Nanobody design against a Clostridium YozE SAM-like domain-containing protein

Target sequence: MNRIILVDEKTTFRQWIVKSYLDNNPRGDLARDVLKDVNFPNTHDYSEMVDYLRYKKACKEAMDVFRSSYRTFAKLKGLD

Starting nanobody, numbered sequentially along the chain: QVQLQESGGGLVQPGGSLRLSCSASGSTFGIVEMGWYRQALGKQRELVANIFISGQIDYIDSVKGRFTISRDNAKNMVYLQMNSLKPEDTAVYFCNAVSLNLSENSDITYYWGQGTQVTVSS

Co-folded model of the target and the binder:
């Protein structure tokens, strides 16, 4: 089964999520949080981003939005 | 290729007010967010307030009701009105701009001013 790849494999989650910065929804909230956080990891490593968000004491709702957004990102890259 | 210049810092007594200004010059068309960070002696730089091109504004809790960020789009200026100043507000305040290139790989560039000292002391 061939997966449709809609996001370049070199694109990180950080680079992808910030495209939603004008959206009036929880993904847009995450996008804006990432934009204003110069230290948000620019990495392909899911665990590094989770660890960073826990270090920053992200609430459950923010973590849920991150996980949901990452799942979409992974599907678009053909990783899921 | 964006230059940020802060002004308006200084020495003020507790309860006083200051207004910080930041001008952006150069290639400013990609700027999607401007804001203020501060760094107290021996501490990490922290966000104080920011304003997105959409008009959305965020503040840290400790300054809500006391500080007001605003932007003059025509002049590429951002301001921070700081009222009811407290000694814990003492820090170097940095203007920040975020530029976003919405090309395929979304390049994010962060620009910083040199900082302006705010000292709140009796």
């Amino acid at each position: 089964m061939n997966r449709i790849i809609l996001v370049d494999e070199k694109t990180t989650f950080r680079q992808w999520i910030v495209k939603s910065y004008l959206d009036n929804n929880p993904r847009g909230d995450l996008a804006r949080d990432v934009l204003k956080d110069v230290n948000f990891p620019n990495t392909h490593d899911y665990s590094e981003m989770v660890d960073y968000l826990r270090y920053k004491k992200a609430c459950k709702e923010a973590m849920d939005v991150f996980r949901s957004s990452y799942r979409t990102f992974a599907k678009l890259k053909g990783l899921d | 290729q964006v230059q940020l210049q802060e002004s308006g810092g200084g020495l003020v007594q507790p309860g006083g007010s200051l207004r910080l200004s930041c001008s952006a010059s150069g290639s400013t068309f990609g700027i999607v967010e401007m804001g203020w960070y501060r760094q107290a002696l021996g501490k990490q730089r922290e966000l104080v307030a920011n304003i997105f091109i959409s008009g959305q504004i965020d503040y840290i809790d400790s300054v809500k009701g006391r500080f007001t960020i605003s932007r003059d789009n025509a002049k590429n200026m951002v301001y921070l009105q700081m009222n009811s100043l407290k000694p814990e507000d003492t820090a170097v305040y940095f203007c920040n701009a975020v530029s976003l290139n919405l090309s395929e790989n979304s390049d994010i560039t962060y620009y910083w001013g040199q900082g302006t000292q705010v000292t709140v002391s009796s």

Every structure here, and every gain, loss or tie in binding, is computed rather than measured.

1. Carrying L102W + Y110V, the complex is predicted to be less stable than with the incumbent, the starting nanobody. In the binder's CDR3, L102 packs on target Y21, while Y110 hydrogen-bonds to target R14 and the L35 backbone and rests on target V38. The variant cannot be placed reliably. Valine cannot make those side-chain hydrogen bonds and tryptophan may crowd its site, so either could be responsible.

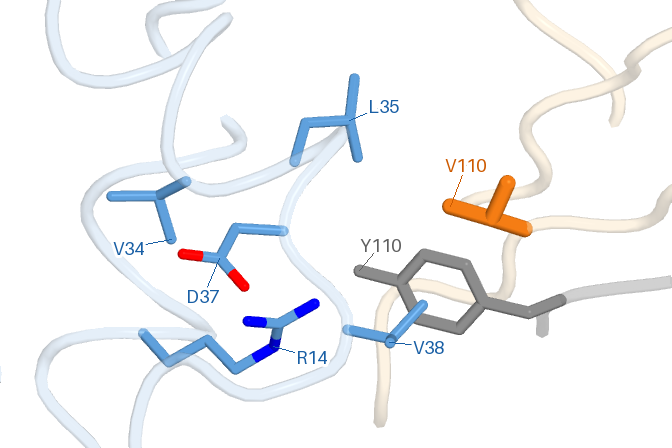
Y110V beside target R14, L35 and V38, with the old side chain gray, the new one orange and target residues blue. The close-ups each come from a single predicted structure, whose polar contacts are dashed; the text counts only contacts that most of the models share.

2. For S106V, predicted binding is unchanged, and the incumbent stays. CDR3 S106 packs on Q15 in a target helix and hydrogen-bonds to its backbone. Valine bonds to Q15 through its own backbone and packs on target Q15 and K19, while binder N105 loses its bond to Q15. The serine hydroxyl seems dispensable.

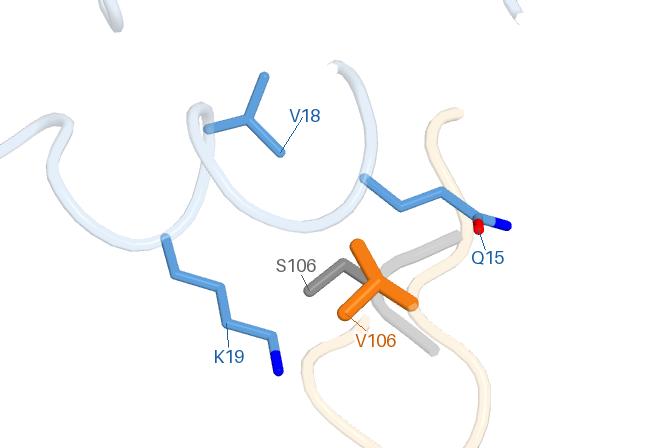
S106V with target Q15, V18 and K19.

3. With E104P + I108L, predicted binding suffers. In CDR3, E104 lies near the like-charged target D8, and I108 packs on target R14, V18 and L35. No dependable pose emerges. Proline may constrain the loop, or leucine may fit the helical surface poorly.

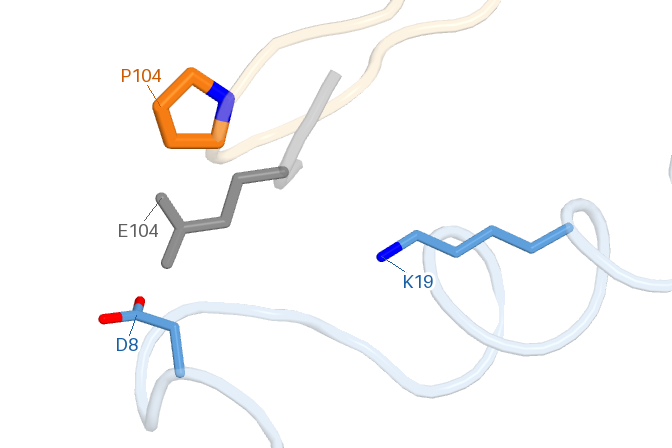
E104P near target D8 and K19, with the variant laid onto the earlier pose.

4. The S106F variant is expected to bind more weakly than the incumbent. Its position on the target is uncertain, but the site against target Q15, which accepts serine or valine, plausibly lacks room for an aromatic ring.

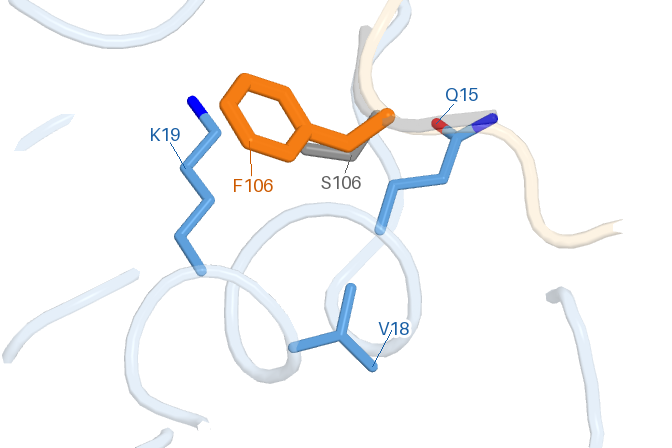
S106F with target Q15, V18 and K19.

5. Carrying E104A, the modelled complex appears about as stable as the incumbent's, and the edit is dropped. Alanine removes the negative charge near target D8 and makes no lasting contact. That repulsion apparently costs little.

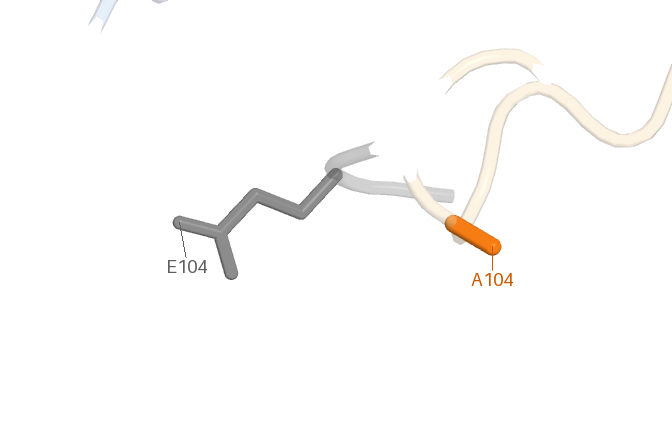
E104A, with the old binder laid onto the new pose and no target residue close enough to draw.

6. Predicted binding of the V32L + F52V variant is impaired. Binder V32, in CDR1, packs on target Y21, and F52, in CDR2, covers target R32 and L35. The new contacts cannot be read with confidence. Valine offers much less surface than the ring, though the longer leucine could also contribute.

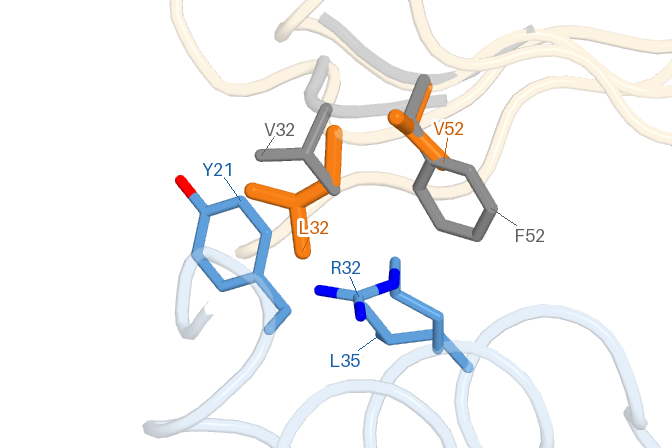
V32L + F52V near target Y21, R32 and L35, with the variant laid onto the earlier pose.

7. With E33D, computed binding is essentially unaffected, so E33 stays. This CDR1 glutamate only grazes target K36, and aspartate grazes target L35 instead. Binder N50 and F52 gain packing on K36 without evident benefit. Neither acid engages the target closely.

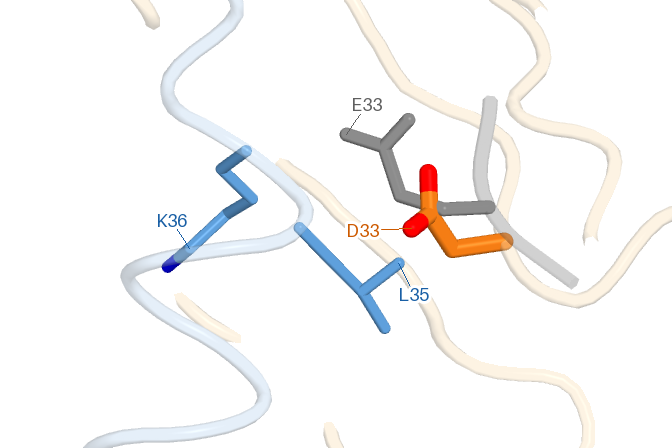
E33D with target L35 and K36.

8. The S103T + S106V variant and the incumbent are predicted to bind about equally, and neither edit is kept. CDR3 S103 merely brushes target K19, and valine at 106 is already tolerated alone. The variant's pose is unreliable, however, so contacts cannot explain the tie.

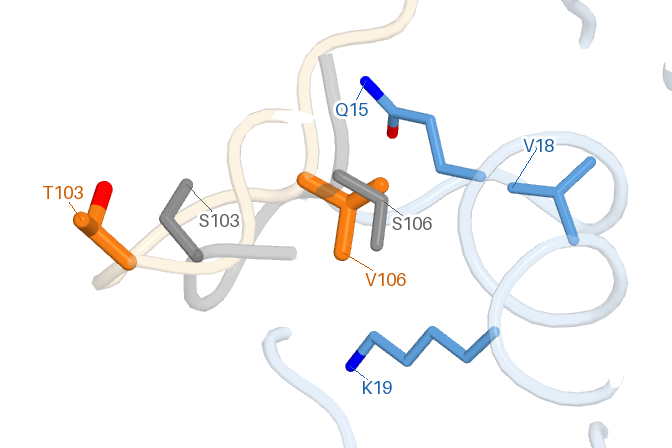
S103T + S106V with target Q15, V18 and K19.

9. Carrying L100G, the complex is predicted to be less stable than the incumbent's. CDR3 L100 packs on Y21 in a target loop, and the variant has no trustworthy pose. Glycine removes the hydrophobic side chain and adds backbone freedom, both likely costs.

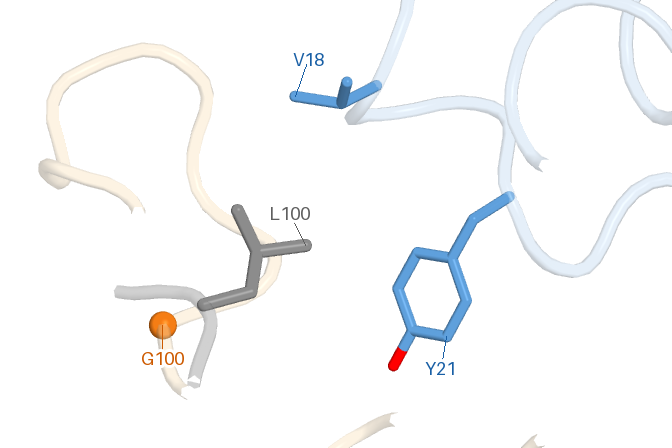
L100G near target V18 and Y21, with the variant laid onto the earlier pose.

10. Predicted binding of the N50D + I53D variant is improved, and it becomes the incumbent. These CDR2 positions previously made only glancing contact with target K36 and Y21, respectively. Now D50 forms a salt bridge with K36, as binder D58 already does, and D53 hydrogen-bonds to Y21 and packs against it. Binder F52 gains packing on both, binder V98 reaches target L35, and the E104 repulsion disappears. Carboxylates suit a lysine's charge and a tyrosine's hydroxyl, so both edits may help.

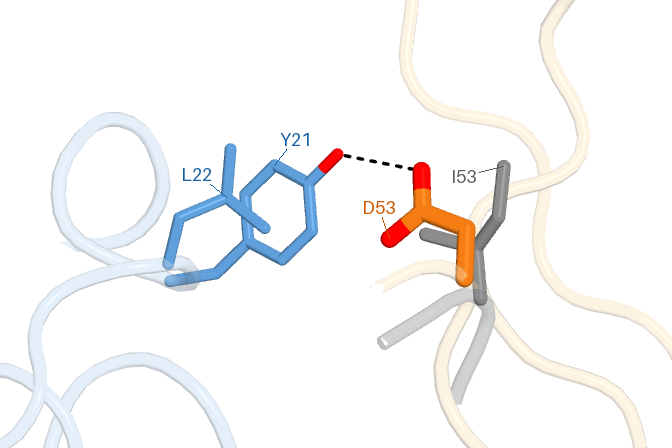
I53D with target Y21 and L22.

11. With L102Q + N105D, predicted binding suffers. In the incumbent, binder L102 packs on target K19, whereas glutamine only skims target Y21. D105 retains the backbone hydrogen bond to target Q15. Binder L100 also loses packing on target L35, and Y110 on target K36. Weaker CDR3 packing is a plausible cause, though the edits are not separated.

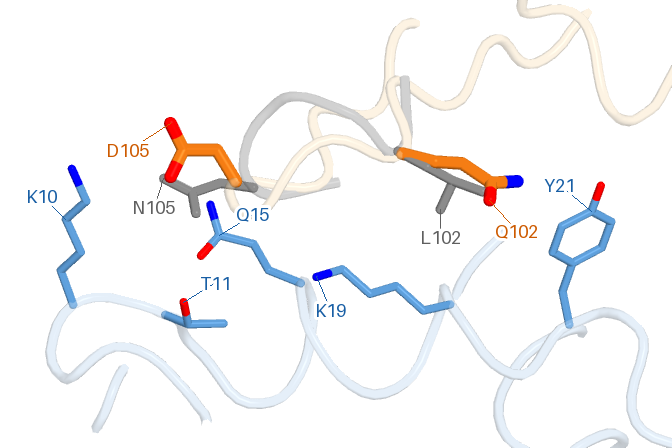
L102Q + N105D with target Q15, K19 and Y21.

12. The F52L + Y110F variant is expected to bind far more weakly than the incumbent. Binder F52 spans target Y21, R32 and K36, while Y110 hydrogen-bonds to target R14 and the L35 backbone. No convincing pose is found. One edit removes a broad ring and the other a hydroxyl, and either loss could matter.

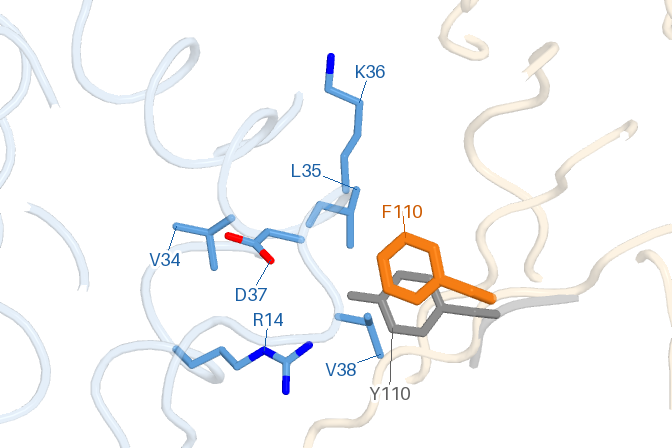
Y110F near target R14, L35 and V38, with the variant laid onto the earlier pose.

13. Carrying T109K, the modelled complex appears more stable than the incumbent's, and the edit is carried forward. Neither threonine nor lysine at this CDR3 position touches the target consistently. Binder N105 now bonds to target Q15 through its side chain instead of its backbone. The effect may be indirect, as the contacts do not clearly explain it.

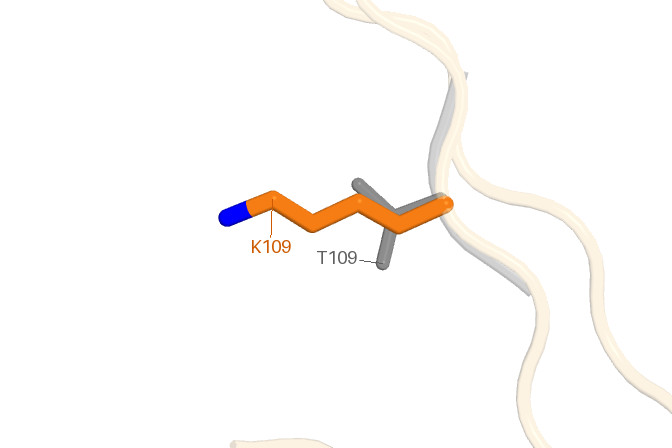
T109K, with no target residue close enough to draw.

14. Predicted binding of the I108L variant is severely impaired. Binder I108 packs on target V18 and L35, and with leucine the binder has no well-defined placement. The side chains are equal in size and similarly hydrophobic, so isoleucine's branching next to the backbone probably matters, for fit or loop shape. This edit could also account for the loss in variant 3.

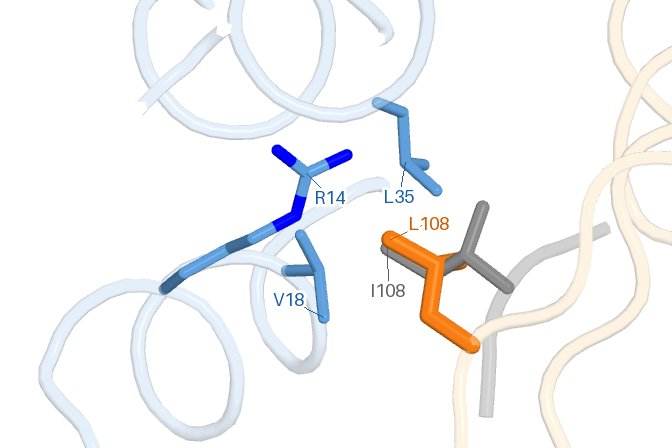
I108L with target R14, V18 and L35.

15. With L100G + S106E, predicted binding suffers badly. Binder L100 packs on target Y21 and L35, and S106 holds target Q15, but neither replacement keeps a stable contact. Binder N105 also loses its bond to Q15, and new packing of L102 on Y21 does not compensate. L100G is unfavorable alone, so glutamate's share is unclear.

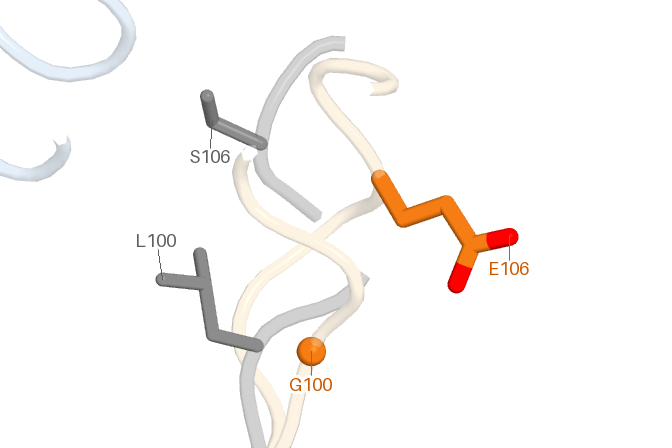
L100G + S106E, with the old binder laid onto the new pose and no target residue close enough to draw.

16. The V32W + D58W variant is expected to bind much more weakly than the incumbent. Binder V32 packs on target Y21, and CDR2 D58 forms a salt bridge with target K36. The variant's pose is unresolved. Tryptophan cannot replace that charge pair, and its bulk may obstruct either site.

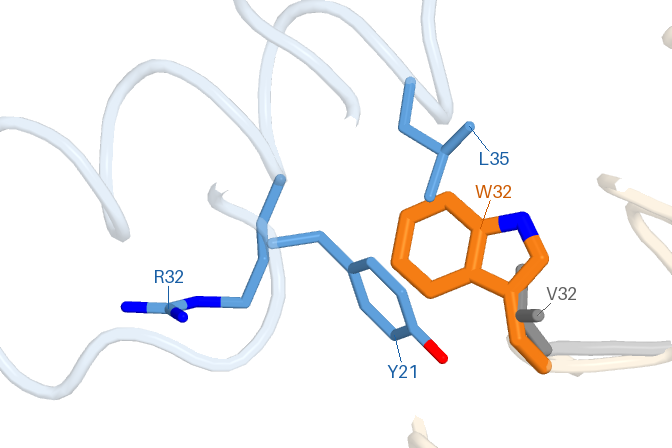
V32W near target Y21, R32 and L35, with the variant laid onto the earlier pose.

17. Carrying E33L + Q56I, the complex is predicted to be more stable than the incumbent's, and this variant takes its place. Binder L33 packs on target K36, which glutamate hardly reached. In CDR2, I56 gives up glutamine's hydrogen bond to target R32 but still packs on it. Lysine and arginine have long nonpolar stems that hydrophobic side chains can cover, which may explain the pair's gain.

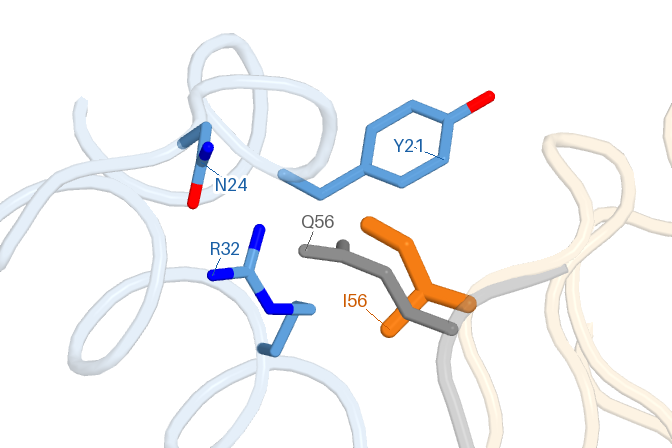
Q56I with target Y21, N24 and R32.

18. For S106V + D107E, predicted binding is about unchanged, and the incumbent stays. Valine again packs on target Q15 and bonds to it through its backbone, while neither acid at CDR3 position 107 makes steady contact. Binder I108 gains packing on target R14 as N105 loses its bond to Q15, perhaps an even trade.

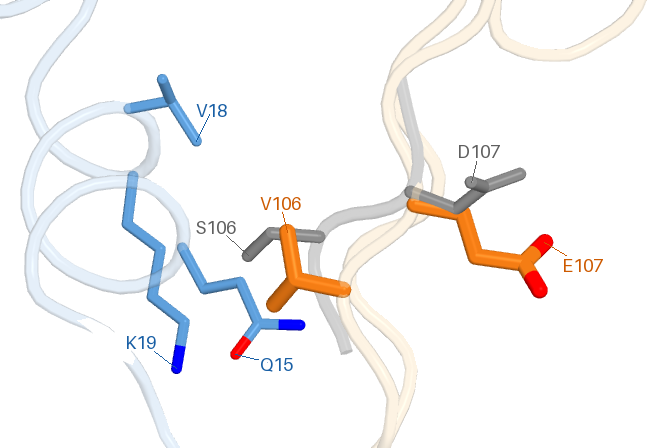
S106V + D107E with target Q15, V18 and K19.

19. With D50N + S106T, predicted binding suffers. Binder N50 packs on target K36 but cannot form the salt bridge. T106 contacts target Q15 much as valine does, and binder N105 loses its bond there. Framework Y37 regains a hydrogen bond to the target's K36 backbone. Since the similarly shaped valine is tolerated at 106, the lost salt bridge is the likelier cause.

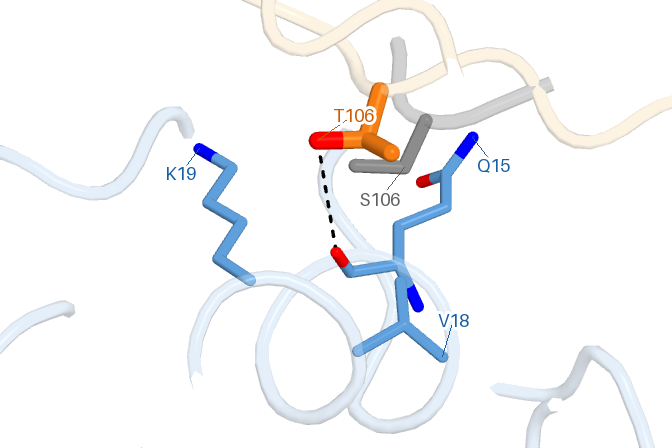
S106T with target Q15, V18 and K19.

The best design is variant 17, carrying E33L + N50D + I53D + Q56I + T109K. It is predicted to bind far better than the starting nanobody, with moderate confidence in the modelled interface.

Final sequence: QVQLQESGGGLVQPGGSLRLSCSASGSTFGIVLMGWYRQALGKQRELVADIFDSGIIDYIDSVKGRFTISRDNAKNMVYLQMNSLKPEDTAVYFCNAVSLNLSENSDIKYYWGQGTQVTVSS

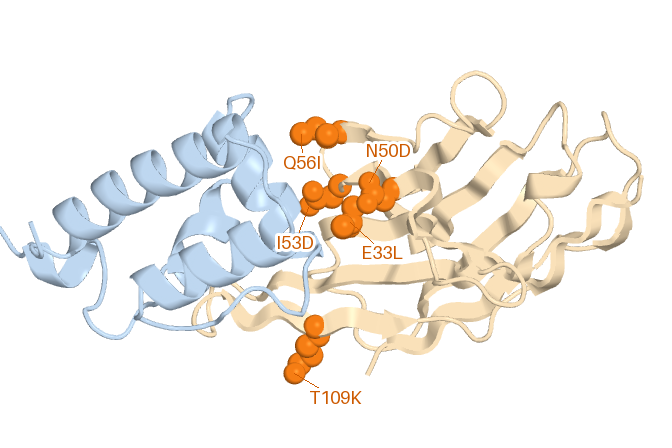
The final complex, with the target pale blue, the binder pale orange and side chains that differ from the start as orange spheres.

Against this target, the predictions favor acids at binder positions 50 and 58 to pair with target K36, and nonpolar side chains at 33 and 56 along target K36 and R32. Target Y21 is met by hydrophobic V32 and L100 and a hydrogen-bonding D53, with the F52 ring spanning Y21, R32 and K36. In CDR3, they favor isoleucine at 108 against target V18 and L35, tyrosine at 110 for hydrogen bonds to target R14 and the L35 backbone, and a small residue at 106 beside target Q15. Lysine at 109 is favored without a direct contact.

The clearest things to avoid, each predicted to weaken binding on its own, are leucine at 108, glycine at 100 and phenylalanine at 106. The predictions also disfavor removing the acids at 50 or 58, enlarging V32, and replacing F52, L102 or Y110, although that evidence comes only from paired edits.